The target was a colicin immunity protein from Clostridium, or possibly one domain of it.

Target sequence: MNNKLSREELIDLVNIIMNSGVDSKTGKEYTDSEVIRMVQIFESNITSPDGSDLIFYPDLCGLKIDASAEEIVDAGLNYKAGENN

Starting antibody Fv, numbered sequentially along each chain: VH: EVQLVESGGALVQPGRSLRLSCAASGFTFSSYRMHWVRQAPGKGLEWVSGISSKGTSAGYADSVKGRFTISRDNAKNSLYLQVNSLRAEDTALYYCVKKGSSPFEDENTPVYTNYWGQGTLVTVSS VL: DIVMTQFPLSLPVTPGEPASISCRSSQSPSNPRHPIFPDWYLQKPGQSPQLLIYLTSVQASGVPDRFSGSGSGTDFTLKISRVEAEDVGVYYCMQKSYPQTFGQGTRLEIK

The two are predicted to dock like this:
Amino acid sequence: MNNKLSREELIDLVNIIMNSGVDSKTGKEYTDSEVIRMVQIFESNITSPDGSDLIFYPDLCGLKIDASAEEIVDAGLNYKAGENN
Amino acid sequence: EVQLVESGGALVQPGRSLRLSCAASGFTFSSYRMHWVRQAPGKGLEWVSGISSKGTSAGYADSVKGRFTISRDNAKNSLYLQVNSLRAEDTALYYCVKKGSSPFEDENTPVYTNYWGQGTLVTVSS
Amino acid sequence: DIVMTQFPLSLPVTPGEPASISCRSSQSPSNPRHPIFPDWYLQKPGQSPQLLIYLTSVQASGVPDRFSGSGSGTDFTLKISRVEAEDVGVYYCMQKSYPQTFGQGTRLEIK
Repeated sequence: MNNKLSREELIDLVNIIMNSGVDSKTGKEYTDSEVIRMVQIFESNITSPDGSDLIFYPDLCGLKIDASAEEIVDAGLNYKAGENN
Repeated sequence: EVQLVESGGALVQPGRSLRLSCAASGFTFSSYRMHWVRQAPGKGLEWVSGISSKGTSAGYADSVKGRFTISRDNAKNSLYLQVNSLRAEDTALYYCVKKGSSPFEDENTPVYTNYWGQGTLVTVSS
Repeated sequence: DIVMTQFPLSLPVTPGEPASISCRSSQSPSNPRHPIFPDWYLQKPGQSPQLLIYLTSVQASGVPDRFSGSGSGTDFTLKISRVEAEDVGVYYCMQKSYPQTFGQGTRLEIK
């Protein structure tokens, strides 16, 4: 019944994506196809229209170029449509 | 229906300036990053500039950095490109591009799409 | 900046036959947080470009199943399993790292 990942699960996912598909906690390496699937999972779990560009181009999405996985996930989850702040 | 209508292209001499505009409708403009992409006659696509949805961050291709300025007015649903110190190599059709995933997804799959305007022609003739 | 190089630059095909377009990045990004995941665009004659494939292999909305993308590292491929007359145009790969760059384009024509 749970179609959504938690905030912490999303942060873990983004950390793997940003580490070229390597889980730093376990050392497990994912294939490029698996990483692409993780990016799609990230996009399906956030409301921001920036989607995966939050990960790959954070500076063009209003984040710092060195934005953390937490900052990326929070930008994706806390997006409010139509707000100009 | 998403619409992007560019304007402001003209025939100008080298060293002159223009202001390109893009009027957007059919979507929540302030939610999306916007880009300018240009295409010289008979040539390929070249990314020129991009701007964040709130207008707080912008990027530029090296070929235009320092001469071009991207901006947006979210209250007017408008994107702009100020093009200064124009050179012959800036001659191109300039496209306004909306990027970003759909904010309205079905329960199963996000929708990713881009929309491009029809372009506005800048001709720099020596 | 990352240079995206396409092969071939011109691709005449017979309708109903497959087509394949290659795209190669000049190298990994200078700050490689992620692999290169290029997008593919088609510009039909007299039209604005349209997105076909994003993230290397994911079809954009409304794109026929005959279009597929693959690749990893620095080498990427767009395939058309059976070319139709409406597929004529110029195909571009594009890498999304700042500054974004397009390949030079591959012109697909019916021979």

All structures, and every gain, loss or tie reported here, were computed rather than measured.

## Mutant 1

Heavy-chain R33Y+I51L left computed binding about level with the starting baseline. In CDR-H1, R33 had formed salt bridges with target D50 and D53 and lain against L60 and C61. Tyrosine kept only D53, through packing and a hydrogen bond, while L51 made no steady contact. The pose shifted, but the salt bridges appeared dispensable.

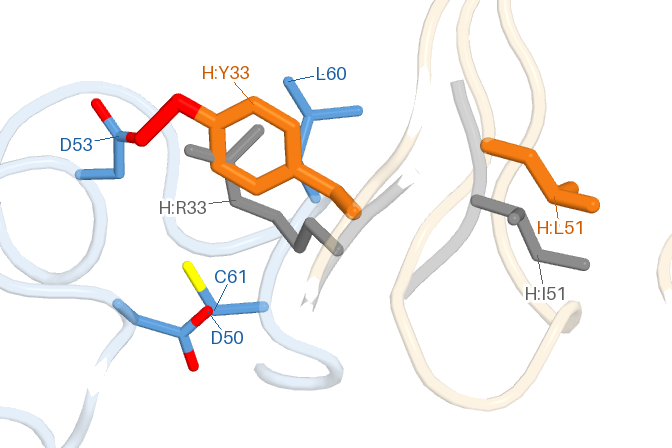
Heavy-chain R33Y+I51L near target D50, D53, L60 and C61, with old side chains gray, new ones orange and target residues blue. Each close-up shows one of several predicted models, with close polar atoms joined by dashes; only those that persist from model to model count as bonds in the text.

## Mutant 2

Heavy-chain Y32T+R33K also tied with the baseline in the prediction. Lysine retained the positive charge and both salt bridges, though it lost target L60. The smaller T32 gave up tyrosine's packing against target P49 at no evident net cost.

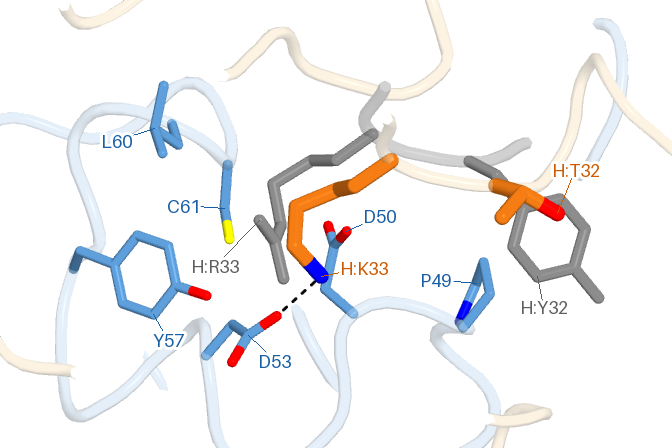
Heavy-chain Y32T+R33K with target P49, D50, D53, Y57, L60 and C61.

## Mutant 3

With heavy-chain T28N+S52M, computed binding held steady. In CDR-H2, the longer methionine added target L60 to serine's contact with C61, while N28 only grazed target A81. The pose shifted, and gains such as a salt bridge from light-chain K96 to target D53 may have been offset by losses at heavy-chain R33 and S57.

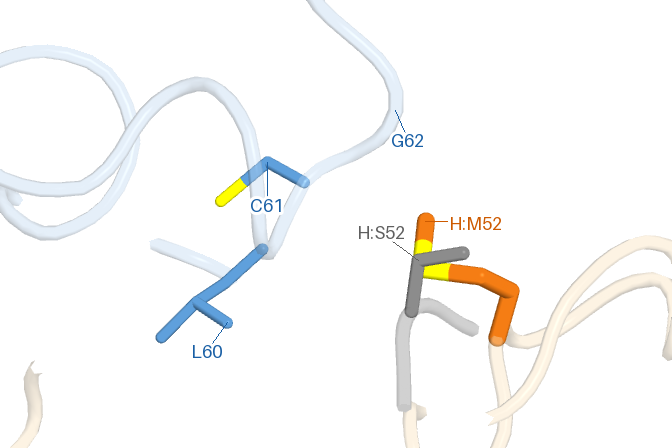
Heavy-chain S52M beside target L60, C61 and G62.

## Mutant 4

Heavy-chain S52N + light-chain S57E came out ahead in the prediction and became the baseline. N52 lay against target C61, as serine had. In CDR-L2, S57 had only brushed target I36, whereas the longer glutamate packed against it and hydrogen-bonded to target S33. That reach was a plausible source of the gain, although neither substitution was tested alone.

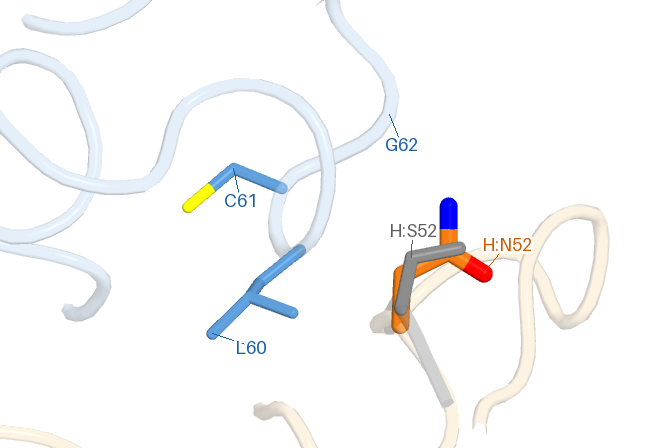
Heavy-chain S52N beside target L60, C61 and G62.

## Mutant 5

Computed binding went down sharply with light-chain R33V+V58Y+S97F. In the baseline, R33 of CDR-L1 had contacted target M18 and hydrogen-bonded to the A67 backbone, V58 had rested on target Q40, and S97 had grazed target Y57. Shortening the arginine or adding two bulky rings might have spoiled the fit, but the mutant could not be placed reliably, so the cause remained unknown.

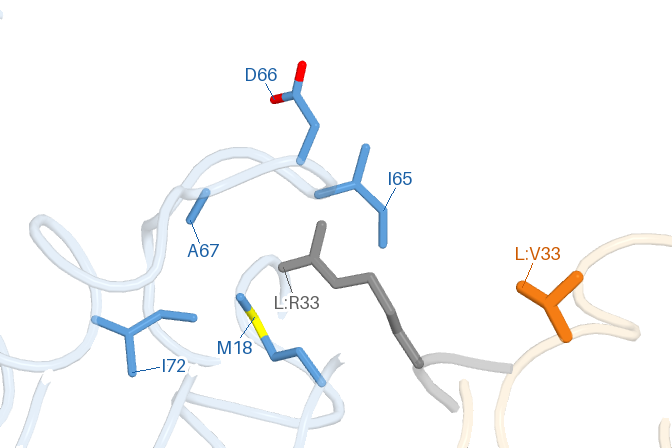
Light-chain R33V, laid onto the earlier design's pose, with target M18, I65, D66, A67 and I72.

## Mutant 6

Light-chain R33K+Y98F fell behind the baseline in the prediction. Lysine still reached target M18 but lacked arginine's hydrogen bond to the A67 backbone. In CDR-L3, Y98 had packed against target L60, whereas phenylalanine only skimmed target Y57. Both substitutions were conservative, yet each removed a contact, and either could have contributed.

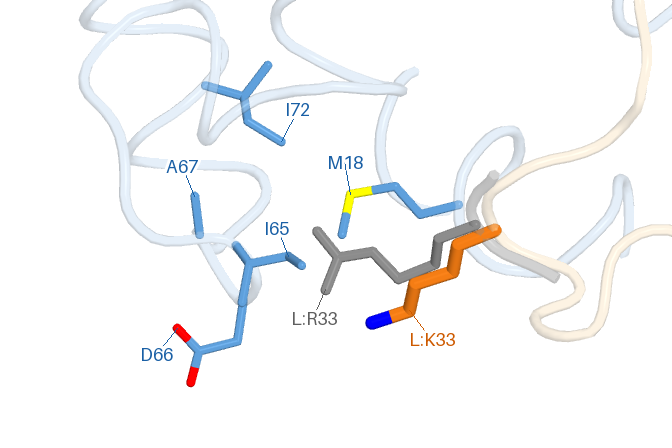
Light-chain R33K with target M18, I65, D66, A67 and I72.

## Mutant 7

Heavy-chain S31D + light-chain P35E+E57P came out far behind in the prediction. Previously, S31 had grazed target P49, P35 had packed against target F56, and E57 had engaged target S33 and I36. No dependable pose emerged. Removing one proline and introducing another may have reshaped the light-chain loops, and the result said little about D31 itself.

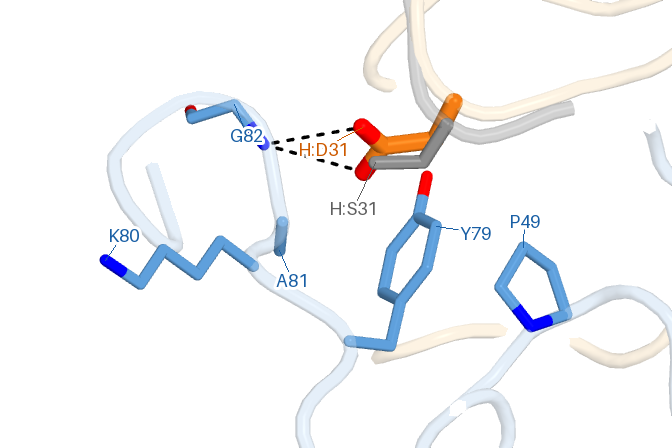
Heavy-chain S31D near target P49, Y79, K80, A81 and G82.

## Mutant 8

Light-chain F37L+V58I made no clear difference to computed binding. Leucine kept target F56 but lost the ring's contact with I36. The larger I58 extended from target Q40 to I36 and V39, perhaps compensating along the same helix. Elsewhere, light-chain H34 gained contacts and E57 lost its hydrogen bond.

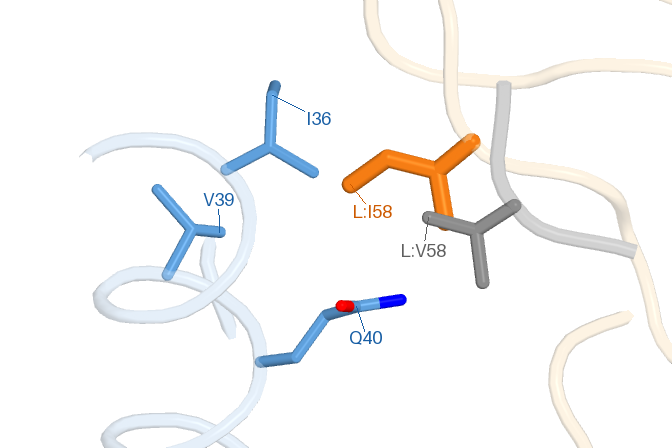
Light-chain V58I against target I36, V39 and Q40.

## Mutant 9

Heavy-chain S31D+R33S+S101L raised computed binding substantially, and the mutant became the baseline. Where S31 had grazed target P49, aspartate packed against Y79 and A81 and hydrogen-bonded to Y79 and the G82 backbone. In CDR-H3, leucine turned serine's marginal contacts into packing against target E43, P49 and G51, with a backbone hydrogen bond to P49.

S33 gave up the salt bridges to target D50 and D53, and the pose shifted. A closer fit to the two target loops plausibly outweighed that loss, but the three contributions could not be separated.

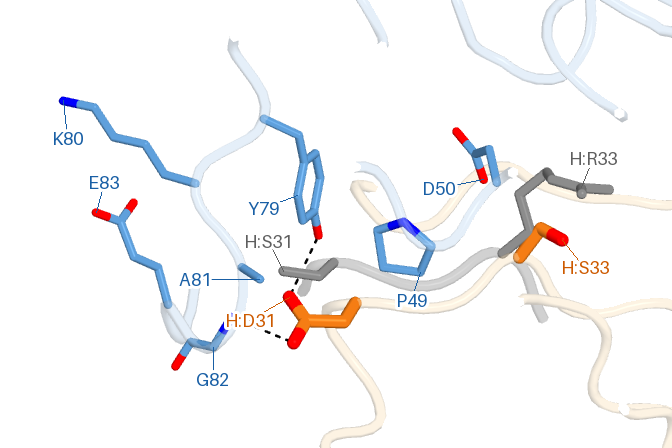
Heavy-chain S31D+R33S with target P49, D50 and Y79 through E83.

## Mutant 10

Computed binding went up with light-chain K96R+Y98S, which was carried forward as the baseline. K96 had lain against target F56. Arginine, whose guanidinium group can engage several oxygens, instead hydrogen-bonded to target S52 and formed a salt bridge with D53, the acid vacated by heavy-chain R33. S98 kept the contact with target Y57 despite its smaller size. Either substitution could have helped.

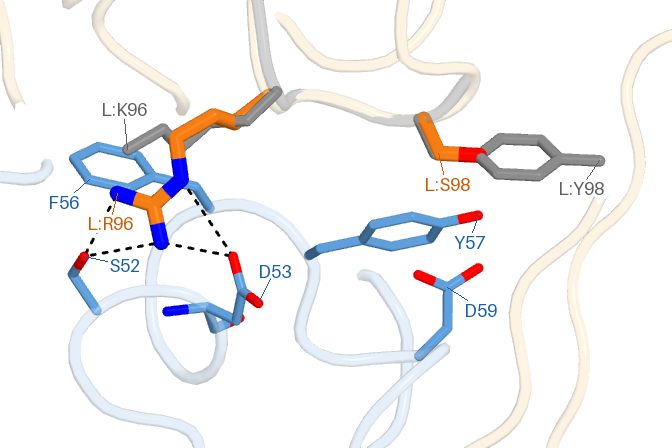
Light-chain K96R+Y98S with target S52, D53, F56, Y57 and D59.

## Mutant 11

Light-chain R33K+R96K finished roughly even with the baseline in the prediction. K33 exchanged arginine's contacts with target M18, D66 and A67 for glancing ones along I17 to S20. K96 returned to target F56, abandoning S52 and D53. A new hydrogen bond from heavy-chain Y112 to target D53 may have compensated. The tie cautioned against crediting R96 alone for the preceding gain, or blaming K33 alone in mutant 6.

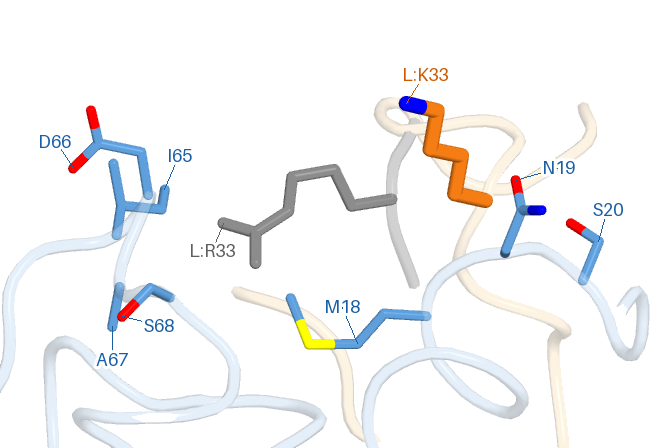
Light-chain R33K with target M18 through S20 and I65 through S68.

## Mutant 12

Computed binding changed little with light-chain N31E+E57S. Position 31 made no steady contact in either form. Serine at 57 lost the hydrogen bond to target S33 and only brushed I36. The contacts did not explain the tie, which weakened the case for E57 as the sole cause of the gain in mutant 4.

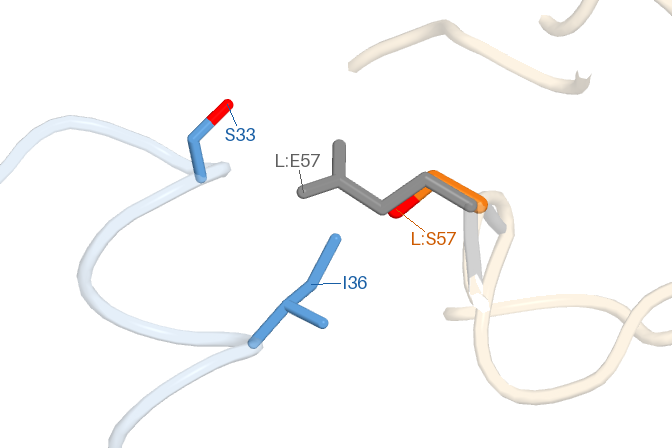
Light-chain E57S beside target S33 and I36.

## Mutant 13

Heavy-chain S33N+G59D neither gained nor lost ground in the prediction. Like serine, N33 stayed marginal near target D50. In CDR-H2, aspartate replaced glycine's faint contacts with packing and a hydrogen bond to target Y57, but sat close to the like-charged target D59. That repulsion, and lost packing between heavy-chain W47 and target Y57, may have cancelled the benefit.

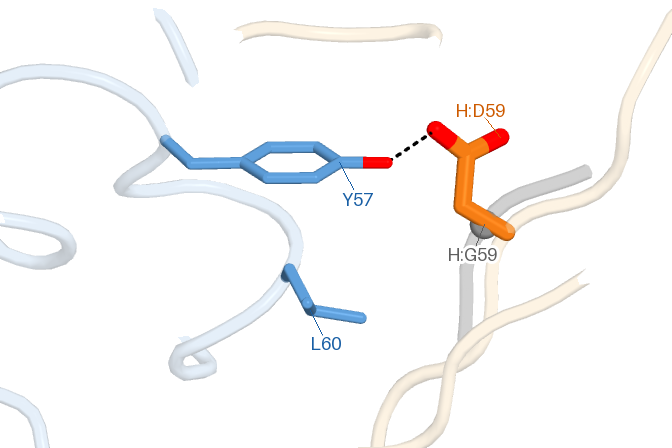
Heavy-chain G59D near target Y57 and L60.

## Mutant 14

Heavy-chain D31N + light-chain R96T+S98Y lowered computed binding steeply. N31 kept the hydrogen bonds to target Y79 and G82, trading A81 for P49. The short, neutral T96 lost target S52 and D53 and made only a backbone hydrogen bond to Y57, while Y98 added target L60 to its Y57 contact.

The pose shifted, and heavy-chain W47, N52 and S57 lost packing. Because lysine had been tolerated at light-chain 96, losing a long, positive side chain may have mattered more than losing the salt bridge itself, although the other substitutions could also have been responsible.

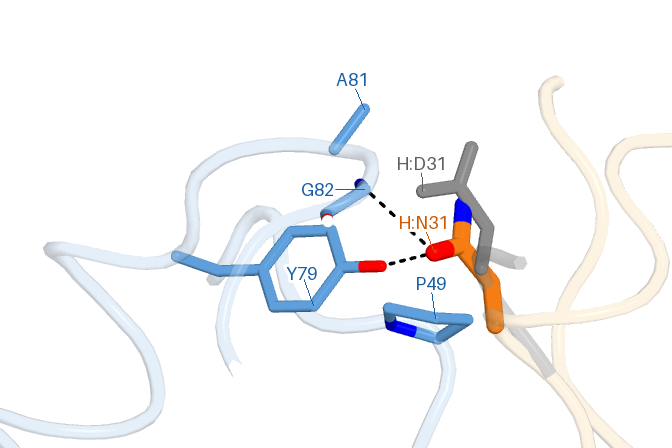
Heavy-chain D31N with target P49, Y79, A81 and G82.

## Mutant 15

Heavy-chain D31S + light-chain Q100P kept pace with the baseline in the prediction. S31 lost target A81 and G82 but held Y79 through a backbone hydrogen bond. In CDR-L3, proline packed against target Y57 as glutamine had. Aspartate at 31 therefore seemed nonessential in this background.

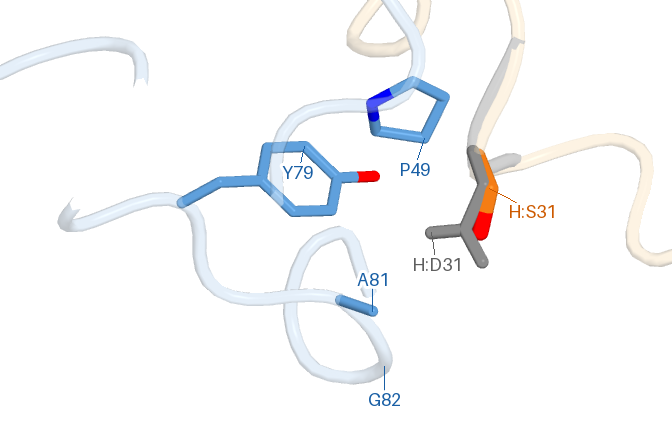
Heavy-chain D31S with target P49, Y79, A81 and G82.

## Mutant 16

Computed binding dropped with light-chain H34W+V58T. In CDR-L1, the larger tryptophan added target I65 to histidine's contact with F56. The polar T58 replaced valine's packing against target Q40 with a hydrogen bond, and light-chain G73 lost its backbone hydrogen bond to target D32. A poorer fit along that helix was possible, but the contacts gave no clear explanation.

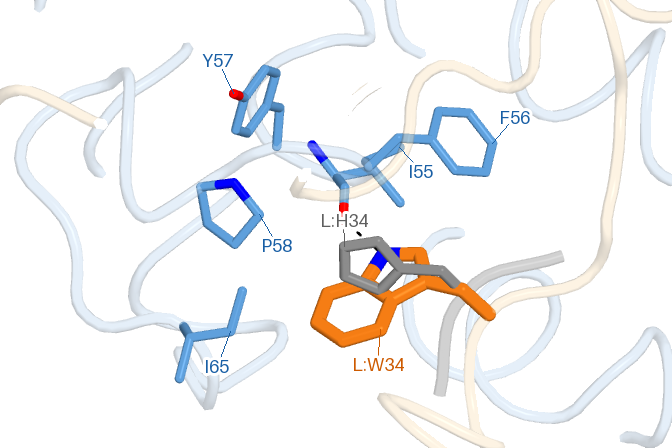
Light-chain H34W with target I55, F56, Y57, P58 and I65.

## Mutant 17

Heavy-chain D31N+Y32P + light-chain S98A came out behind in the prediction. A98 preserved the contact with target Y57. However, N31 lost target Y79, A81 and G82, and both P32 and heavy-chain L101 ceased to pack against target P49. Since N31 had kept its hydrogen bonds in mutant 14, the neighboring proline may have distorted CDR-H1.

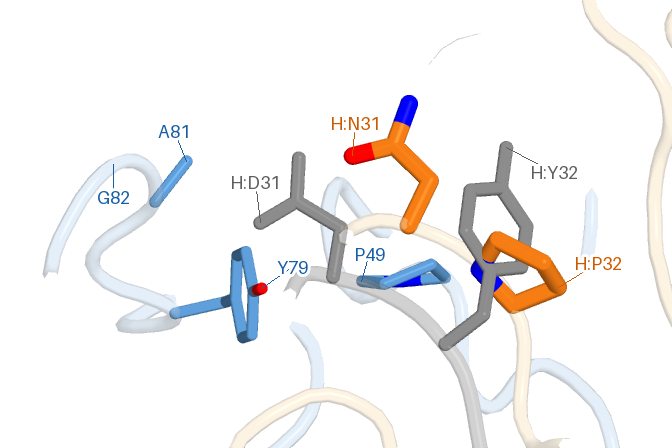
Heavy-chain D31N+Y32P with target P49, Y79, A81 and G82.

## Final design and target preferences

Mutant 10 was the best overall, carrying heavy-chain S31D+R33S+S52N+S101L and light-chain S57E+K96R+Y98S. It finished far ahead of the starting design in computed binding, with a confidently modelled interface.

Final sequence: VH: EVQLVESGGALVQPGRSLRLSCAASGFTFSDYSMHWVRQAPGKGLEWVSGINSKGTSAGYADSVKGRFTISRDNAKNSLYLQVNSLRAEDTALYYCVKKGLSPFEDENTPVYTNYWGQGTLVTVSS VL: DIVMTQFPLSLPVTPGEPASISCRSSQSPSNPRHPIFPDWYLQKPGQSPQLLIYLTEVQASGVPDRFSGSGSGTDFTLKISRVEAEDVGVYYCMQRSSPQTFGQGTRLEIK

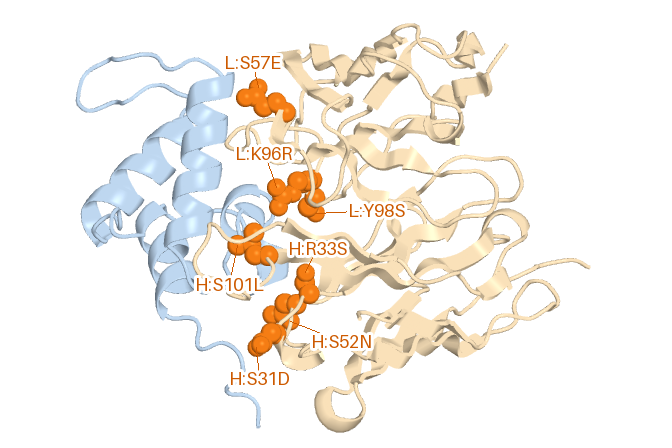
The final complex, with the target pale blue, the binder pale orange and side chains that differ from the start as orange spheres.

The predictions favored close coverage of the target loops around P49 and Y79: a hydrophobic leucine at heavy-chain 101, beside Y32, and a small hydrogen-bonding residue, aspartate or serine, at heavy-chain 31. At target D53 they favored a long, positive side chain at light-chain 96, while heavy-chain 33 could be small and neutral. Target Y57 was held by heavy-chain W47 and light-chain S98 and Q100, and target L60 and C61 by heavy-chain S57 and N52.

Target V35, I36, V39, Q40 and F56 suited largely nonpolar packing from light-chain F37, L55 and valine or isoleucine at 58, with H34 on F56. Light-chain E57 and R33 added hydrogen bonds to target S33 and A67, though each was replaceable in at least one background.

The predictions disfavored mutants that placed proline at heavy-chain 32 or light-chain 57, removed light-chain P35, put short side chains at light-chain 33 or 96, or carried tryptophan at light-chain 34 or tyrosine or threonine at light-chain 58. An acid beside target D59 brought no net gain. Because every mutant combined substitutions, these preferences remained inferences about individual positions.